# Side-chain preferences at a nanobody interface with a mercury-binding protein

The target was a bacterial periplasmic mercury ion-binding protein, with the sequence: MKHLIVAATVFLLSTASAWAGPKNTTLNVSNMTCATCPITVRQALTKVKGVTRAVVDFEKKQATVTFDDAQTNVAALVKATTDAGYPSTVAPADKK

The binder was a 124-residue nanobody, with the starting sequence: QVQLQESGGGLVQAGGSLRLSCTTSGFTPGFYADSWFRQAPGEEREFVGEIITLGGITRYADSVKGRFTISRDNAKNTFYLQMNSLKTEDTAVYYCARESGYGYSRNGNPDLPWGQGTQVTVSS

This is the structural model for those sequences.
């Protein structure tokens, strides 16, 4: 082996593996008008591969979702709630 | 004071069946997700399945879908995990949990008072 290509390859693999991390988004789900509605929304979200946490706040009409952005994205989360009968939009970044 | 107690674990041969029980007490009425989690040595705790206390809707992890069934006996404040077609990969400590029906965490809510669990060992 004349070259250090193997060492450079190992270094690049190390930096690539450090790329993945969880992402958070908040969805506005204003059509939750019943006490069981949040359960349906939460279950629709948790069926999406890559979702690791989902919490629905019925009072605020919001769903907070943690997901792996290598496996899914916000558009897929919006589609999941919409397909369950609960159209949603991405909430603006909150001051908190 | 809320309490959950797992029972029914044991040693079983691959392809066999086992039924776990979880008795709940001290909870106020509400929309709960009654759930099972498991943890194998050296791994994170993982979701197995849930049943919603109202309506009885169930959901399962892909690795157990079609083999495991969750049911509930409201009169006994008990829910069950029926495990069929067991595989050596199902070997783990099994935990039950009750959480708000509005929330989910893949590894389980760390703030819950997790018990000791019940050991399931599947031999080849």

The site combined a helical face of the target, including P38, I39, R42, Q43 and T46, with a strand running from T52 to V56. The binder's CDR1 and CDR2 loops met the helical face, while CDR3 also formed backbone hydrogen bonds along the strand. Residues are numbered sequentially along each chain, without an antibody numbering scheme.

All structures and outcomes here came from computation, and none was measured. Each step edited the incumbent, the best design up to that point, and was compared with it.

## CDR2 and the helical face

Step 1 made the edit I52S in CDR2, where the isoleucine had rested against target I39. The variant was far inferior by the score, and the starting design remained the incumbent. The complex could not be modelled reliably, so the serine's contacts were unknown. Loss of a hydrophobic partner for target I39 was a plausible cause.

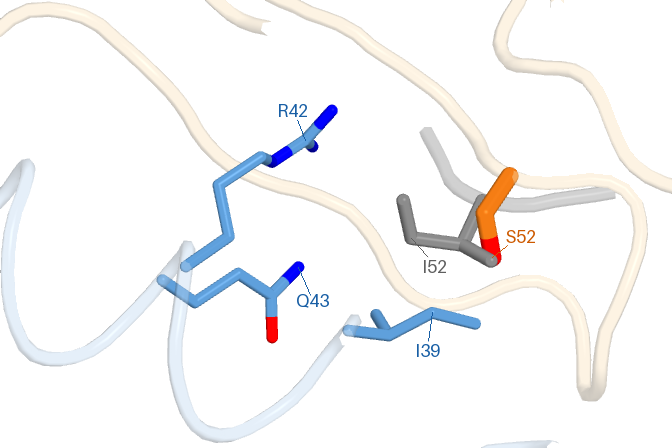
Binder edit I52S with target I39, R42 and Q43, showing the old side chain in gray, the new one in orange and target residues in blue. Here and below, any dashes link polar atoms that lie close in one sampled model; the text counts only contacts that most of the models share.

## CDR3 between helix and strand

Step 2 combined Y102F+W104's precursor edit Y104W in CDR3. Binder Y102 had contacted target P38, I39, V56 and F58 and hydrogen-bonded to the A35 backbone, while binder Y104 lay against target R42 and T46. The pair was superior by the score and was carried forward.

F102 kept its packing with target P38 and I39, W104 additionally reached target T52, and both preserved their backbone bonds to the strand. Binder S105 gained a hydrogen bond to target R53. The larger indole may have covered the surface better, although this step could not separate the edits.

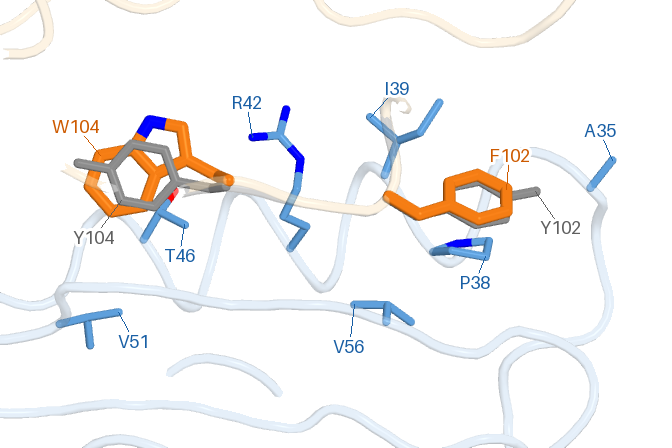
Binder edits Y102F+Y104W with target A35, P38, I39, R42, T46, V51 and V56.

Step 3 introduced G101A at a glycine whose backbone had hydrogen-bonded to target R42. By the score the alanine variant was superior, and it became the incumbent. The bond persisted, and the new methyl group met target I39, probably extending the hydrophobic cover there. Binder G103 gained a backbone hydrogen bond to target R42, and binder S105 exchanged its hydrogen bond with target R53 for packing.

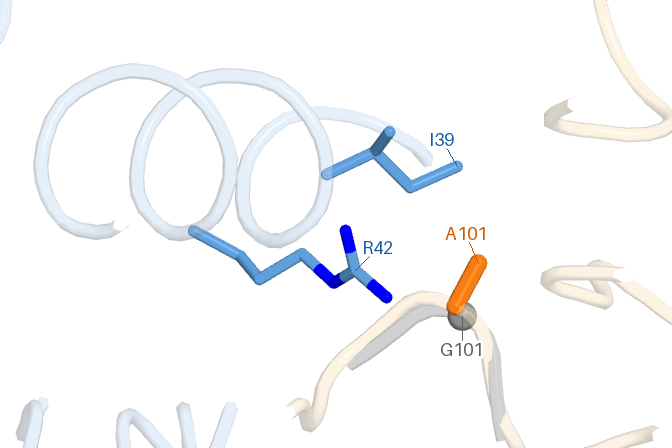
Binder edit G101A beside target I39 and R42.

In step 4, G103S replaced the glycine that had just acquired that backbone bond to target R42. The result was superior by the score, and the serine was retained. It only grazed target R42, A54 and V55, so direct contacts did not explain the gain. Replacing glycine may have limited the loop's flexibility.

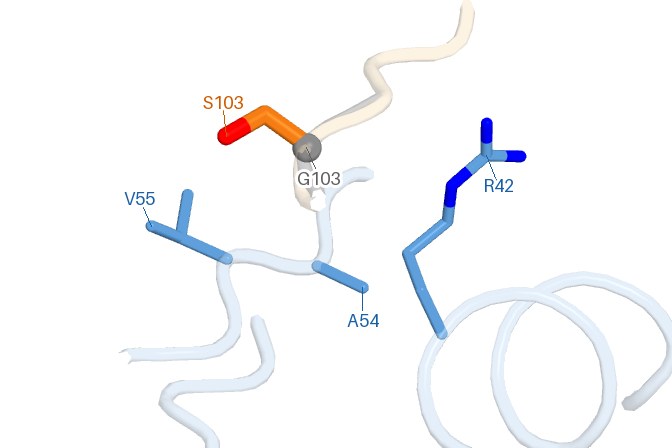
Binder edit G103S near target R42, A54 and V55.

Step 5, F102Y, restored the hydroxyl to a ring that now lay against target P38, I39 and V56. The variant was comparable by the score, and F102 stayed. Tyrosine kept the packing and regained the hydrogen bond to the backbone of target A35, which perhaps only repaid the cost of taking the hydroxyl out of water. This pointed to Y104W as the useful edit of step 2.

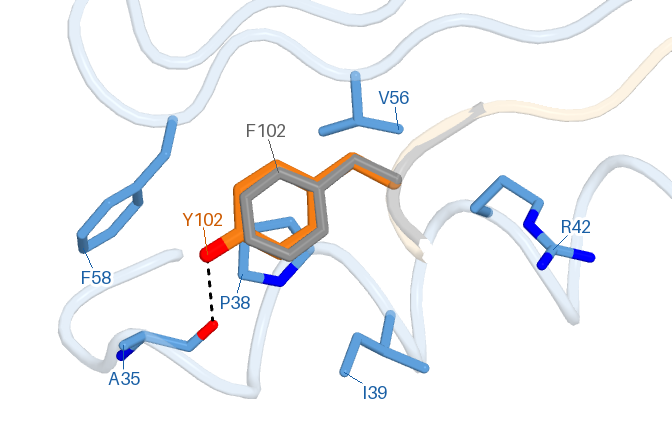
Binder edit F102Y among target A35, P38, I39, R42, V56 and F58.

## The surroundings of target R42

Step 6 placed A33R in CDR1, where the alanine had made only marginal contact with target R42. This design was far inferior by the score and was set aside. Although binder S103 gained packing with target V55, the new arginine brought a positive charge close to target R42. Repulsion, crowding or both probably accounted for the loss.

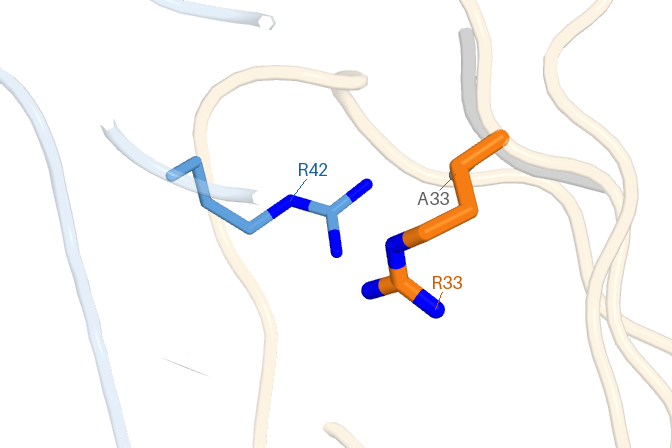
Binder edit A33R with target R42.

Step 7 paired S103I+W104E. The serine had lightly brushed target R42, A54 and V55, and the tryptophan had covered target R42, T46 and T52. By the score, the pair was far inferior to the incumbent.

I103 met target V55, while E104 formed a salt bridge with target R42 and a hydrogen bond with T46 but no longer reached T52. Binder L54 also lost its contact with target T36. The new polar bonds may have been a poor substitute for a broad aromatic surface, though either edit could have been responsible.

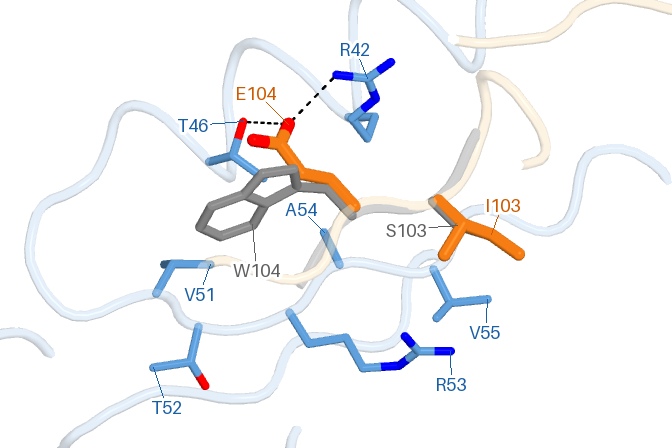
Binder edits S103I+W104E with target R42, T46 and V51 to V55.

In step 8, E50W replaced the CDR2 glutamate that formed a salt bridge with target R42. The variant proved far inferior by the score. Tryptophan lay against the arginine but could not balance its charge, and binder L54 parted from target T36. Binder R59 was no longer close to the like charge of target R42, but any relief was apparently outweighed by the lost salt bridge or the added bulk.

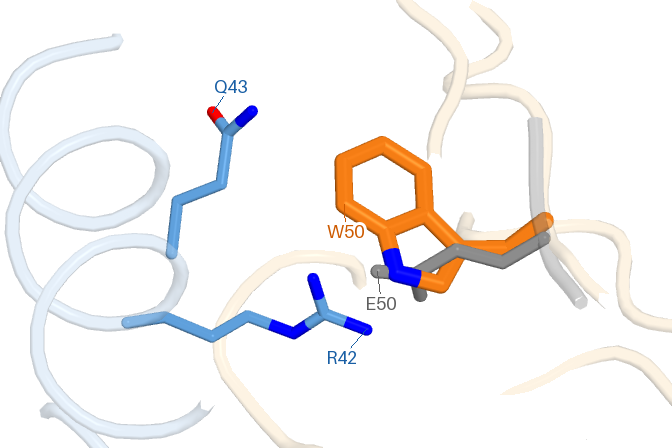
Binder edit E50W beside target R42 and Q43.

Step 9 joined I52S+W104Y, changing the isoleucine that touched target I39 and the tryptophan that spanned target R42, T46 and T52. The combination was far inferior by the score. Binder S52 scarcely reached target I39, and Y104 lost contact with target T52. Binder F31 left target A35, T36 and I39, while binder L54 moved onto A35 and I39. This suggested a wider disturbance of the hydrophobic patch, without showing each edit's share.

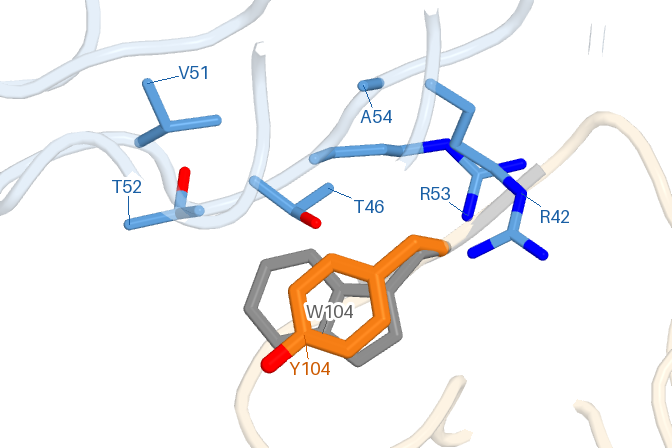
Binder edit W104Y with target R42, T46 and V51 to A54.

Step 10 made W104Y alone, again replacing the indole over target R42, T46 and T52. It was inferior by the score, so W104 stayed. Tyrosine touched the same residues and kept the backbone bond to target A54, but binder S105 lost its packing with target R53. The smaller ring probably filled the site less well. The steeper fall in step 9 implied a further cost from I52S.

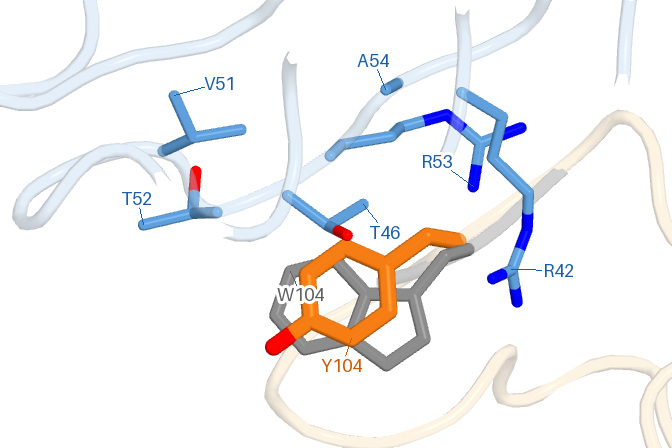
Binder edit W104Y near target R42, T46, T52, R53 and A54.

## CDR3 beside target V55 and I39

Step 11 introduced S103M at the serine that skirted target R42, A54 and V55. By the score it was about level with the incumbent, which was kept. Methionine made contact with target V55, but this additional hydrophobic packing appeared to contribute little.

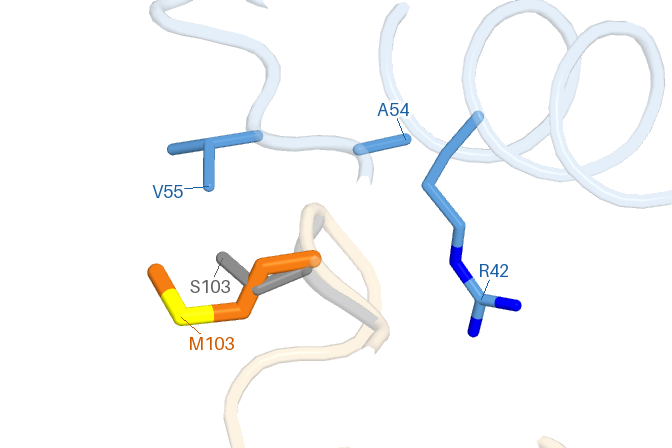
Binder edit S103M with target R42, A54 and V55.

Step 12, A101E, altered the alanine that touched target I39 and bonded through its backbone to target R42. The variant was far inferior by the score. The backbone bond survived, and binder E99 gained a salt bridge with target R53. However, E101 did not pack against target I39, and binder F31 lost target A35, T36 and I39. A long, charged side chain seemed ill suited to a nonpolar spot that accommodated a methyl group.

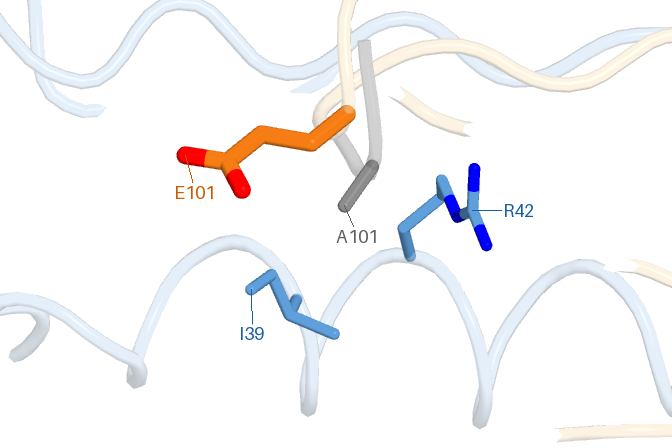
Binder edit A101E beside target I39 and R42.

Step 13 applied S103I alone to the serine loosely adjoining target R42, A54 and V55. The score was essentially unchanged, and the incumbent stood. Like methionine, isoleucine rested on target V55 without evident benefit. Its tolerance here implicated W104E as the main cause of the loss in step 7.

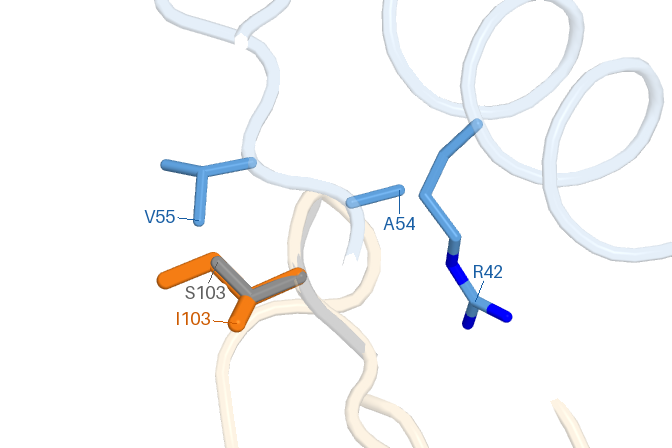
Binder edit S103I near target R42, A54 and V55.

## CDR2 and the aromatic contact on the helix

In step 14, E50D shortened the binder side chain that paired with target R42. Aspartate was inferior by the score, and glutamate was retained. The salt bridge remained, but binder L54 lost contact with target T36. Charge alone thus seemed insufficient, and glutamate's longer reach may have allowed the bridge to form without displacing the rest of CDR2.

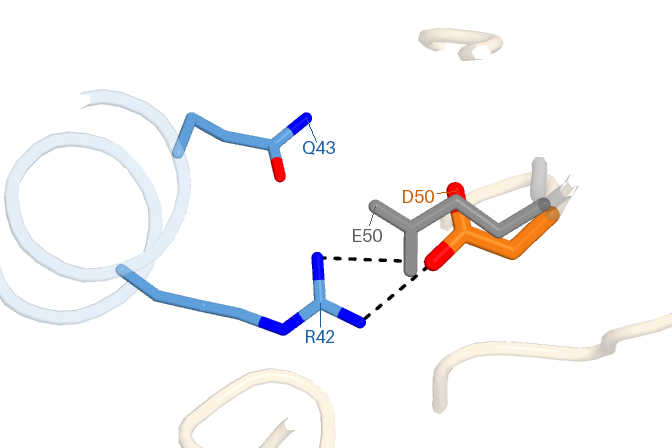
Binder edit E50D with target R42 and Q43.

Step 15 combined R59K+F102W. Binder R59 had hydrogen-bonded to target T46 while lying near the positive charge of target R42, and binder F102 had contacted target P38, I39 and V56. The score placed the pair as far inferior.

K59 lay against target T46 and bonded to its backbone, W102 kept the phenylalanine's partners, and binder E50 gained a hydrogen bond to target Q43. Binder F31 and L54, however, lost target I39 and T36, respectively. The larger ring may have displaced its neighbours, but its effect could not be separated from that of the lysine.

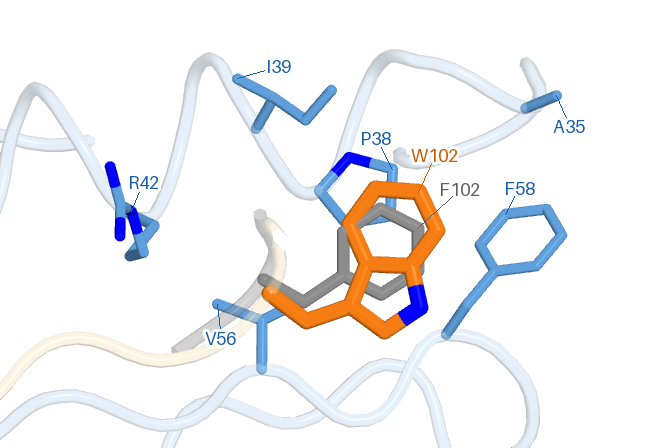
Binder edit F102W among target A35, P38, I39, R42, V56 and F58.

Step 16 made I52T at the binder isoleucine that lay against target I39. This variant was far inferior by the score. Threonine, although branched like isoleucine, is shorter and more polar, and it hardly reached target I39. Together with the serine variants, it suggested that this position needed a substantial nonpolar side chain.

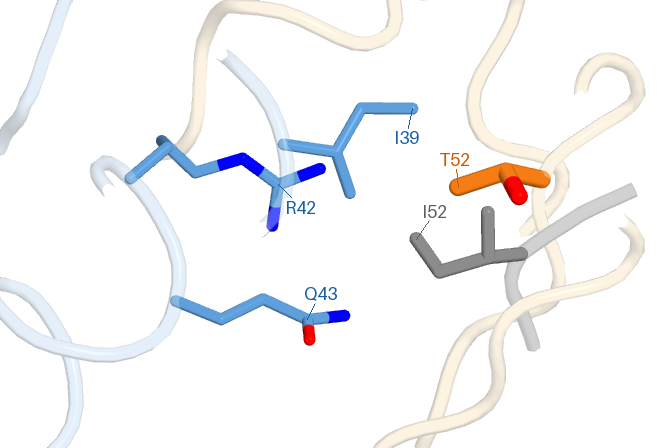
Binder edit I52T near target I39, R42 and Q43.

## CDR1 and the strand edge

Step 17 paired A33L+S105Y. Binder A33 had been just within reach of target R42, and binder S105 had rested on target R53. By the score, the design was far inferior. L33 packed against target R42, and Y105 touched both R53 and V55 of the target, so the contacts offered no clear explanation. Crowding at binder position 33 would be consistent with A33R, but neither edit was tested alone.

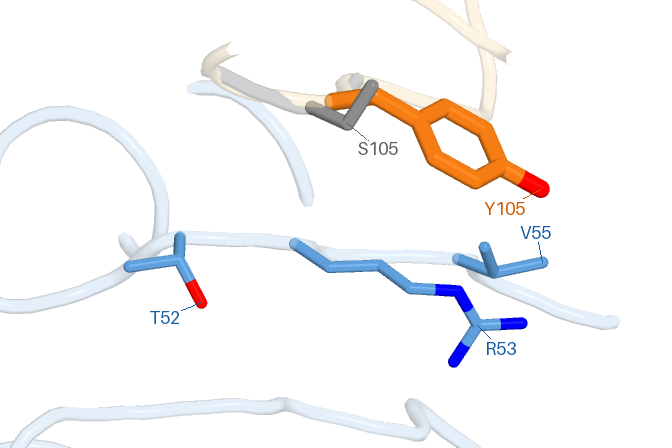
Binder edit S105Y with target T52, R53 and V55.

Step 18, F102D+W104Y, changed the phenylalanine on target P38, I39 and V56 and the tryptophan on target R42, T46 and T52. The result was far inferior by the score. Both positions kept their backbone bonds, but D102 lost target P38 and I39, and Y104 lost target R42. Binder F31 and S105 also separated from target A35 and R53, respectively. Since W104Y alone had cost less, placing a charge where the ring had covered nonpolar residues probably added to the loss.

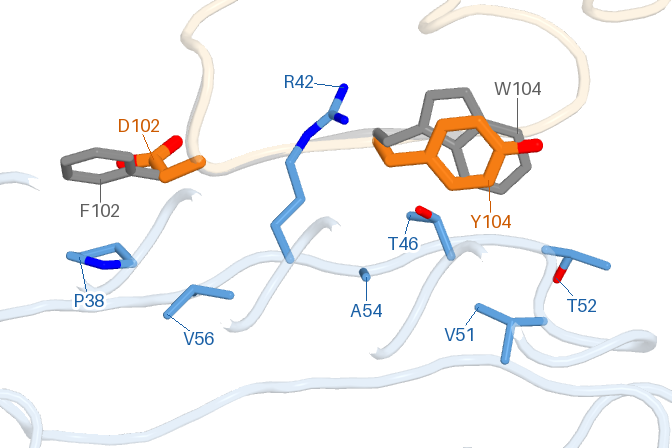
Binder edits F102D+W104Y with target P38, R42, T46, V51, T52, A54 and V56.

Step 19 introduced S103N where the serine had made glancing contact with target R42, A54 and V55. The two designs were comparable by the score, and serine was kept. Asparagine lay against target V55, while binder F102 lost its packing with target V56. The similar results for serine, methionine, isoleucine and asparagine supported a backbone explanation for the advantage over glycine.

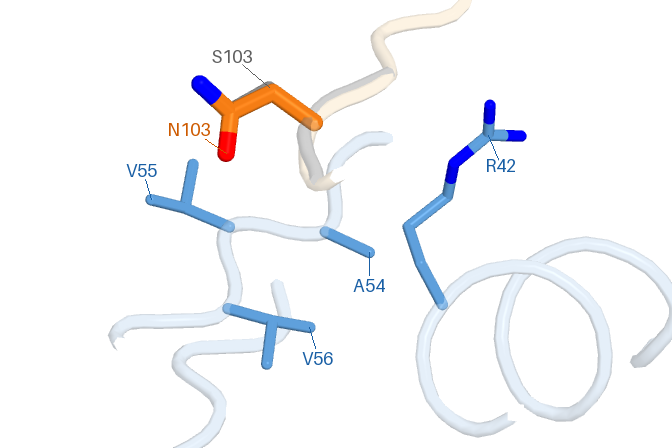
Binder edit S103N near target R42, A54, V55 and V56.

## The whole interface

The best design was the incumbent established in step 4, carrying G101A+Y102F+G103S+Y104W. It was far superior to the starting design by the score, and its interface was predicted with confidence.

Its sequence was: QVQLQESGGGLVQAGGSLRLSCTTSGFTPGFYADSWFRQAPGEEREFVGEIITLGGITRYADSVKGRFTISRDNAKNTFYLQMNSLKTEDTAVYYCARESAFSWSRNGNPDLPWGQGTQVTVSS

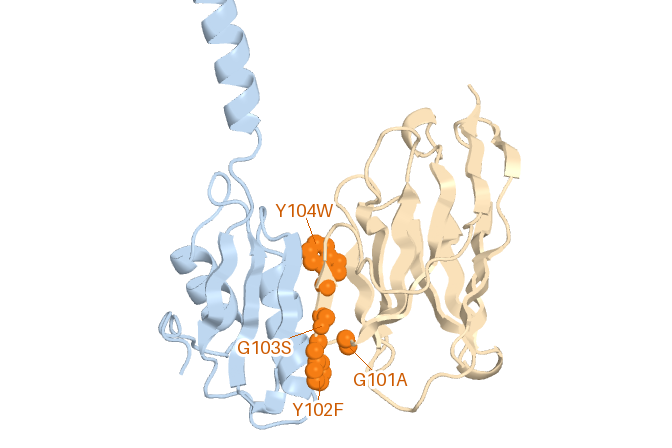
The whole final complex, with the target in pale blue, the binder in pale orange and side chains that differ from the start as orange spheres.

The predictions favored hydrophobic cover around target I39, supplied by binder F31, I52, A101 and F102. Isoleucine was preferred to small polar residues at binder position 52, and alanine to glycine or glutamate at 101, while phenylalanine and tyrosine served about equally at 102. Target R42 was best matched by a salt bridge from binder E50 and by the broad ring of binder W104, which extended to target T46 and T52. The backbone of binder residues 102, 104 and 106 paired with the target strand, and position 103 accepted every replacement for glycine that was tried.

The predictions disfavored acidic residues at binder position 101 and probably at 102 and 104, a shorter acid or bulky aromatic at 50, and arginine at 33. Added bulk at 33, 102 or 105 warranted caution, although those edits were confounded by charge or by a second edit. Overall, predicted binding depended more on preserving close nonpolar packing and the glutamate salt bridge than on adding new contacts.